# Side-chain changes in a minibinder for an iron-dependent repressor

The starting design was a 70-residue helical minibinder that did not settle into any reliable position on its target, an iron-dependent repressor DNA-binding domain protein from Lactobacillales. All structures and binding effects here were inferred by computation, not observed in experiments.

Target sequence: MKGGPTLTPTQEKYLLAIDKLSEDKHLVKNRQIADFLEVKPSSVTEIMDRLVNQNIVQRISYQGVFLTSSGKKQVALLKERRRILSTFLTSYLDISKTKSPEIIDELLQVQSPLFFEKLDCYTAQETIESHIQYGS

Starting binder: MTARELYRRLSRKERAAFIAFEVLLSERNNSPGLSREERRRIRRGIRLFYRWLAGQSAAARELADRALAQ

This is the structural model for those sequences.
Amino acid sequence: MKGGPTLTPTQEKYLLAIDKLSEDKHLVKNRQIADFLEVKPSSVTEIMDRLVNQNIVQRISYQGVFLTSSGKKQVALLKERRRILSTFLTSYLDISKTKSPEIIDELLQVQSPLFFEKLDCYTAQETIESHIQYGS
Amino acid sequence: MTARELYRRLSRKERAAFIAFEVLLSERNNSPGLSREERRRIRRGIRLFYRWLAGQSAAARELADRALAQ
């Protein structure tokens, strides 16, 4: 929508899939992505076109795609936020592991660095006491 | 009983949930540029944390109720 591009939930799933499939620095083919995500190849093509236009993914004709430097930064951010949410929801709130993945996916869409900073700070014992003051 | 006094009665888990709840309320109230979908996602998060808090101690429920009333 605006000039500050936020990845959609679908785009985020594709980035994480590419990262997982390319653990050994191999280019990833659309078919591998389609099989991993259990989607049609045409859907992969549409999403890859958009990610290439956003400079998140680079395509090499006939060989596949890989994450750009910008794409790797996005994956790192998503993984960090997912780790924060997972620790918070399952380890601290005892929300069941069967329900937490859907909840995590929804909360990742809350585009608020403050939200994730506060959750991360809570898991770091040294910063817990600063949260006591936010209510005043 | 003040909100600060109620907060001090919360367990560690209740405090964590309440902090998350308050941040989401702040994002809903203080972010005028939110799309309809973004606002819906924030409200779902608010409901999730409220439901959890309301099932905990009386102090947690009271704090959550007060925060929603604002």
């Amino acid at each position: 929508m605006k000039g500050g591009p936020t990845l959609t939930p679908t785009q985020e799933k594709y980035l994480l899939a590419i990262d997982k499939l390319s653990e050994d620095k191999h280019l990833v083919k659309n078919r591998q992505i389609a099989d991993f995500l259990e989607v049609k190849p045409s859907s992969v093509t549409e999403i890859m076109d958009r990610l290439v236009n956003q400079n998140i993914v680079q395509r090499i004709s006939y060989q596949g795609v890989f994450l750009t430097s910008s794409g790797k930064k996005q994956v790192a951010l998503l993984k960090e936020r997912r780790r924060i949410l997972s620790t918070f929801l399952t380890s601290y709130l005892d929300i069941s592991k069967t329900k937490s993945p859907e909840i995590i996916d929804e909360l990742l869409q809350v585009q608020s660095p403050l939200f994730f900073e506060k959750l991360d700070c809570y898991t770091a014992q040294e910063t817990i006491e600063s949260h006591i003051q936010y209510g005043s | 009983m003040t909100a600060r006094e109620l907060y001090r009665r919360l367990s560690r888990k209740e405090r964590a949930a309440f902090i998350a709840f308050e941040v989401l309320l702040s994002e809903r109230n203080n972010s005028p540029g939110l799309s309809r979908e973004e606002r819906r996602r924030i409200r779902r998060g608010i409901r999730l944390f409220y439901r959890w808090l309301a099932g905990q101690s009386a102090a947690a429920r009271e704090l959550a109720d007060r925060a929603l009333a604002q």

Each design was compared with the parent sequence, the best one up to that point. Changes always refer to binder residues.

## 1. G45A

Predicted affinity rose with G45A, which was carried into the parent sequence. The binder now took up a defined position, with A45 in helix 3 lightly brushing target L107 and V110. So little contact suggests another cause: alanine favors a helix more than glycine does and may have steadied this one.

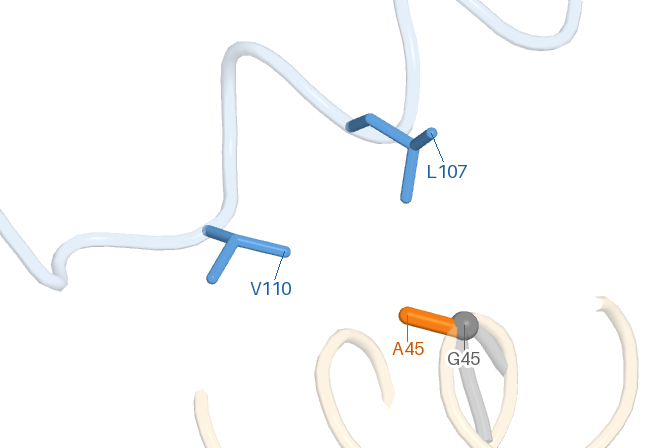
G45A near target L107 and V110, with the old side chain in gray, the new one in orange and target residues in blue. In every panel, a dashed line is a polar contact in that particular model; only those that persist from model to model count as bonds in the text.

## 2. L24I and A45S

Together, L24I and A45S sent computed binding sharply down, and neither was kept. In the parent, L24 in helix 2 had rested against target V110 and F115, and A45 had grazed L107 and V110. Now the binder could no longer be placed reliably. Isoleucine branches close to the backbone and serine brings a hydroxyl to a greasy surface, so either or both could have been responsible.

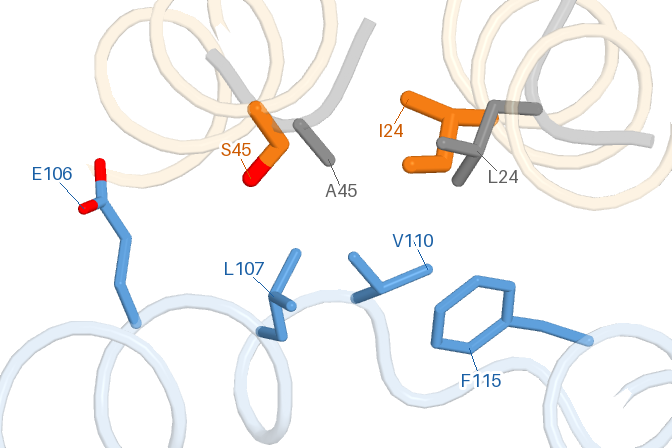
L24I and A45S with target E106, L107, V110 and F115.

## 3. I19F

I19F gave a much higher predicted affinity and joined the parent sequence. From helix 2, isoleucine had reached target Y122, whereas phenylalanine also met K118. A broad ring plausibly suited both the tyrosine and the lysine's hydrocarbon stem. Elsewhere, binder K13 gained target L93 and binder A20 gained target F88. The improvement came even though binder K13 and A16 left target Y92 and binder R12 lost its salt bridge to target E129.

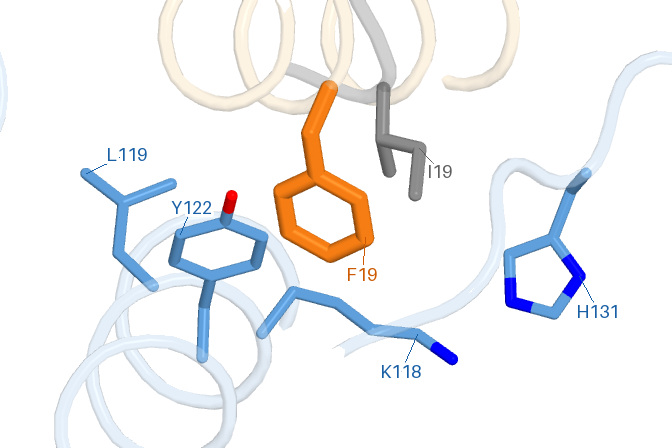
I19F with target K118, L119, Y122 and H131.

## 4. S31T

S31T left computed binding about the same and was not kept. Neither serine nor threonine at this loop position made lasting contact with the target.

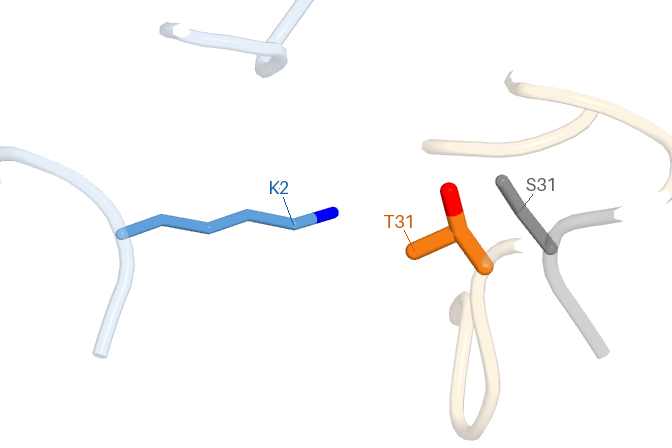
S31T with target K2.

## 5. E27L

With E27L, predicted affinity held level, so the parent stood. Glutamate in helix 2 had hydrogen-bonded to target S112 and leaned on L114. Leucine gave up the bond but lay against S112, L114 and F115. The added nonpolar contact may have offset the lost polar one.

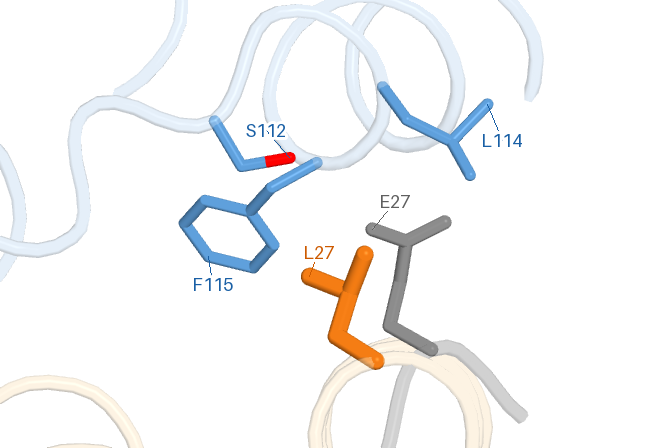
E27L with target S112, L114 and F115.

## 6. E22D

E22D was expected neither to help nor to hurt, and the parent stayed as it was. The change shortened an acidic side chain in helix 2 that did not consistently engage the target at either length.

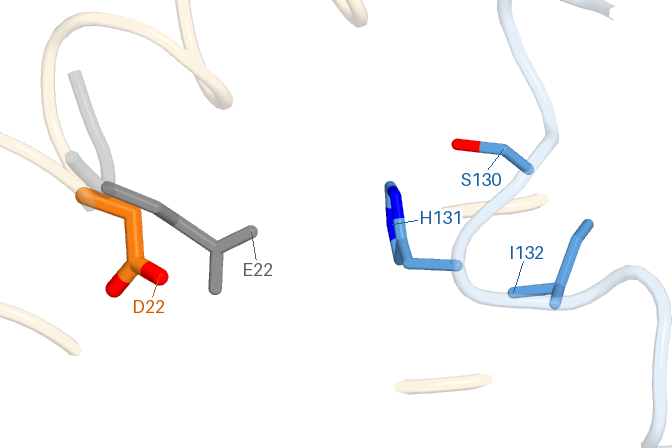
E22D with target S130, H131 and I132.

## 7. E22D and W52F

Computed binding went up when E22D was paired with W52F, and both entered the parent sequence. D22 still had no regular partner on the target. In helix 3, tryptophan had only skimmed target L93 and I95, while phenylalanine settled against them, and binder F49 also reached L93. Since E22D alone had been neutral, W52F was the likely cause, perhaps because its smaller ring fitted this hydrophobic patch more closely.

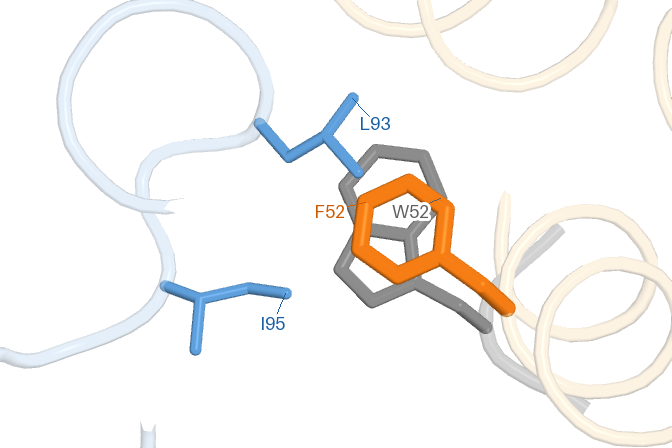
W52F with target L93 and I95.

## 8. A20Q

Predicted affinity fell with A20Q, and the change was dropped. Alanine in helix 2 had sat against target F88. Glutamine kept that contact, reached L119 and hydrogen-bonded to the backbone of K118. However, binder F19 exchanged target L119 and Y122 for I128, and binder V23 lost target F115, which binder F49 picked up. The longer side chain apparently made its own contacts at its neighbors' expense.

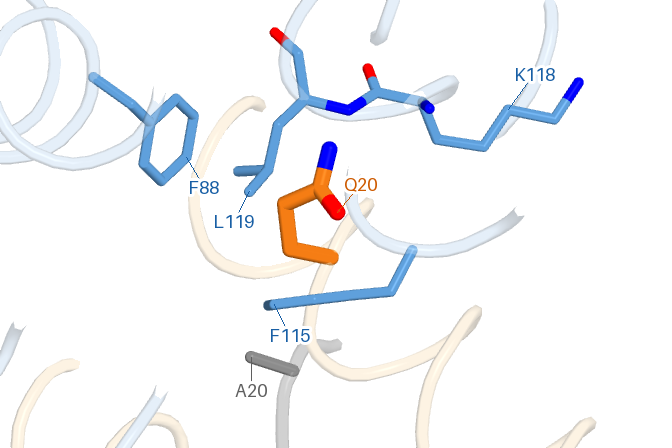
A20Q with target F88, F115, K118 and L119.

## 9. R15K

R15K made no real difference to computed binding and was set aside. Arginine and lysine, both positively charged, each only grazed target Y122 from helix 2.

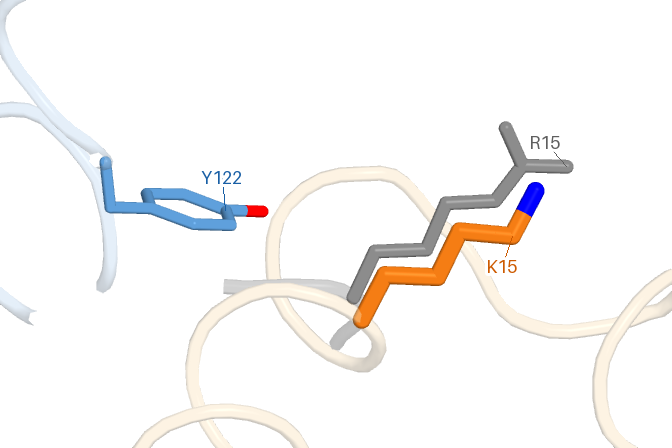
R15K with target Y122.

## 10. E27L

On the parent that now carried D22 and F52, E27L left predicted affinity essentially unchanged and was not adopted. Glutamate had touched and hydrogen-bonded to target S112, while leucine spread across S112, L114 and F115. As in design 5, the two ways of meeting this surface appeared comparable.

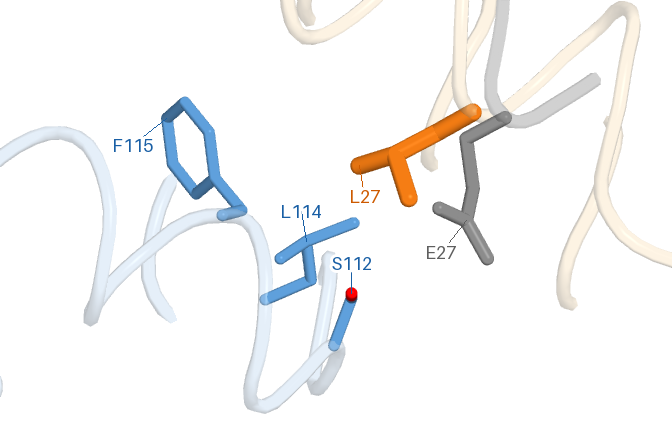
E27L with target S112, L114 and F115.

## 11. E27L and L48I

Combining E27L with L48I kept computed binding near the parent's level, and neither was retained. Position 27 traded its hydrogen bond to target S112 for contact with L114 and F115. In helix 3, L48 had lain against target I103 and L107, whereas I48 met E106 and L107. Binder R41 also gained a hydrogen bond to target Q111. These rearrangements seemed to bring no net advantage.

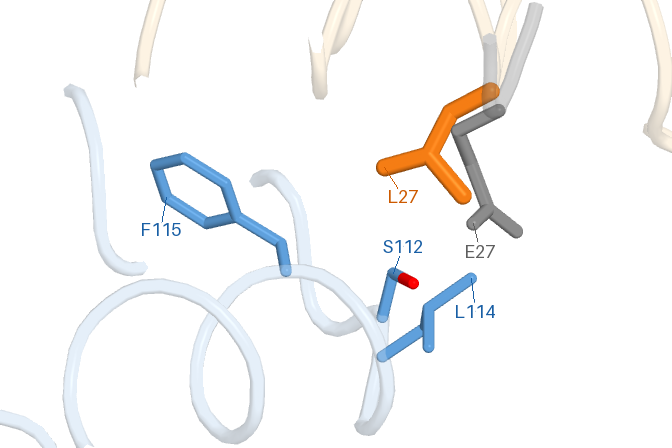
E27L with target S112, L114 and F115.

## 12. L10M

Predicted affinity was about the same after L10M, so leucine stayed. Both hydrophobic side chains at this loop position lay clear of the target.

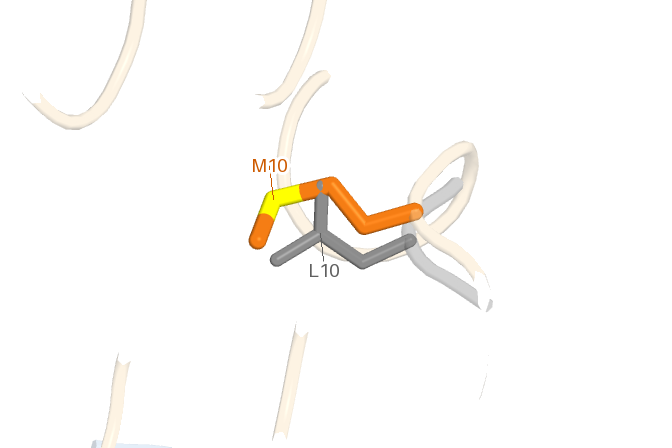
L10M, with no target residue close enough to be drawn.

## 13. R41Q

R41Q was expected to hurt considerably and was discarded. Arginine in helix 3 had lain against target Q109. Glutamine hydrogen-bonded to the backbone of Q109 and Q111 and touched V110 and Q111, but the whole binder shifted. Binder K13 and A17 lost target L93, and binder A16 lost target F88. New contacts from binder A20, F21 and E27, to target Y122, F88 and K118 respectively, evidently did not compensate. Arginine's length or charge may have helped hold the earlier position.

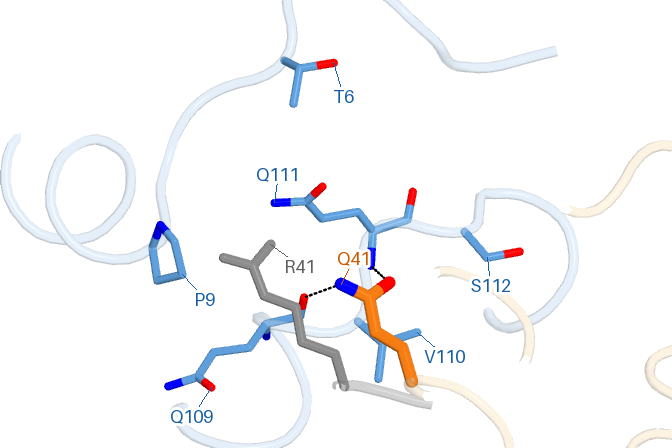
R41Q with target T6, P9, Q109, V110, Q111 and S112.

## 14. L48I

L48I on its own left computed binding level and was not carried forward. As in design 11, position 48 kept target L107 and swapped I103 for E106. The site seemed to accept either shape of aliphatic side chain.

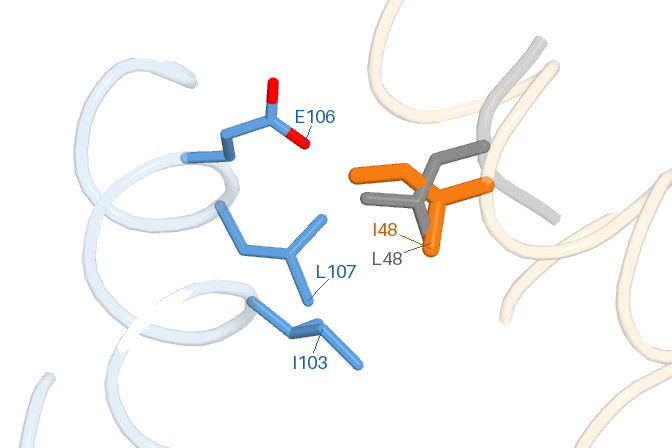
L48I with target I103, E106 and L107.

## 15. A3P

A3P had no clear effect on predicted affinity, and the parent remained. Neither residue made sustained contact with the target. Proline often disrupts helices, but it was probably tolerated this near the start of helix 1.

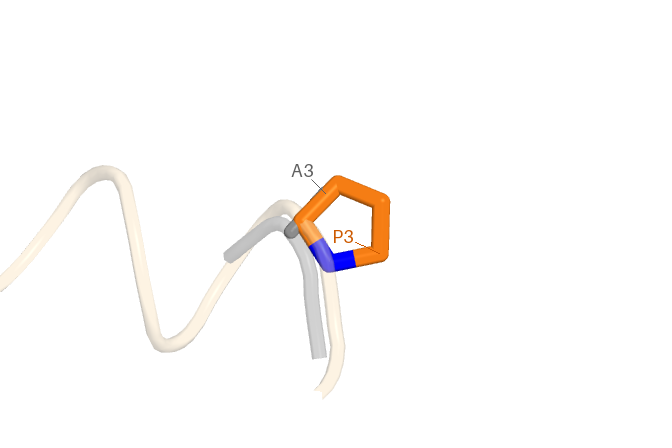
A3P, with no target residue close enough to be drawn.

## 16. A45M

Predicted affinity was lower with A45M, so alanine was retained. Where alanine had just brushed target L107 and V110, methionine pressed against both and against E106. Binder A16 gained target Y92, but binder A17 and F49 lost target L93, and binder L48 lost target I103. Methionine also favors helices, so its bulk was the likelier problem, perhaps wedging neighboring residues away from the target.

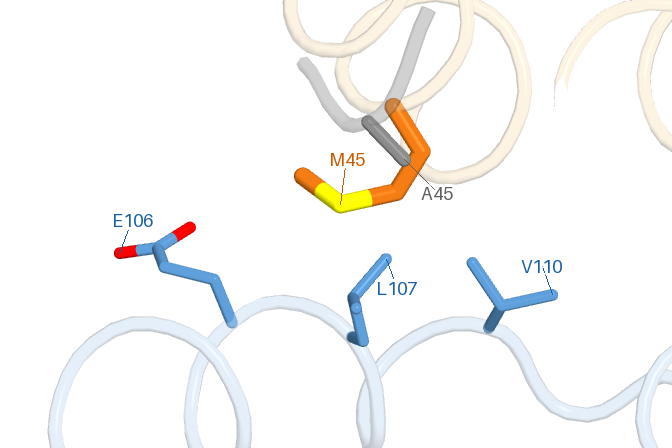
A45M with target E106, L107 and V110.

## The resulting binder

Design 7 was the best overall, carrying I19F, E22D, G45A and W52F. Its predicted affinity was far higher than that of the starting design, and its interface was modelled with confidence.

Final binder: MTARELYRRLSRKERAAFFAFDVLLSERNNSPGLSREERRRIRRAIRLFYRFLAGQSAAARELADRALAQ

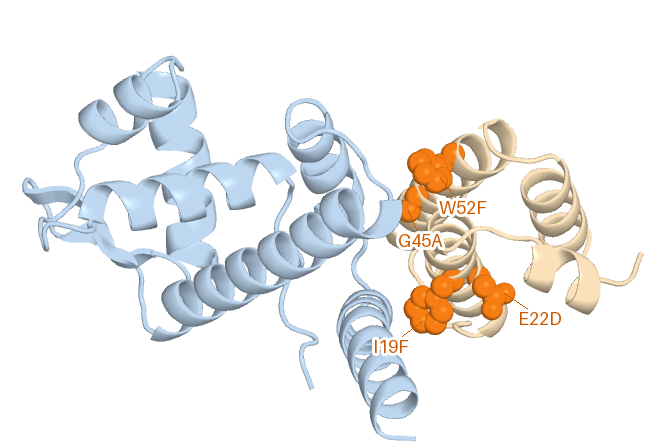
The final complex, with the target in pale blue, the binder in pale orange and side chains that differ from the start as orange spheres.

## What this target wants from a binder

The predictions favored a largely hydrophobic face built from binder helices 2 and 3. Phenylalanine was preferred at position 19, against target K118, L119 and Y122, and at position 52, against target L93 and I95. Binder L48 met target I103 and L107, and isoleucine served about as well there. Binder A16, A17, V23, L24 and F49 filled out this face over target F88, L93, L107, V110, F115 and Y122, though none was varied alone.

The predictions also favored alanine at binder position 20, facing target F88, and at 45, near target L107 and V110. Among the polar contacts, arginine was strongly preferred to glutamine at 41, beside target Q109. Position 27, by target S112, accepted glutamate or leucine, while binder R44 formed a salt bridge to target E106 that was never tested. Changes at binder positions 3, 10, 15, 22 and 31, with little or no target contact, offered nothing on their own.

The computed results argued against glycine at 45, the pairing of L24I with A45S, and changes that added local contacts while unsettling the rest of the interface, as A20Q, R41Q and A45M did.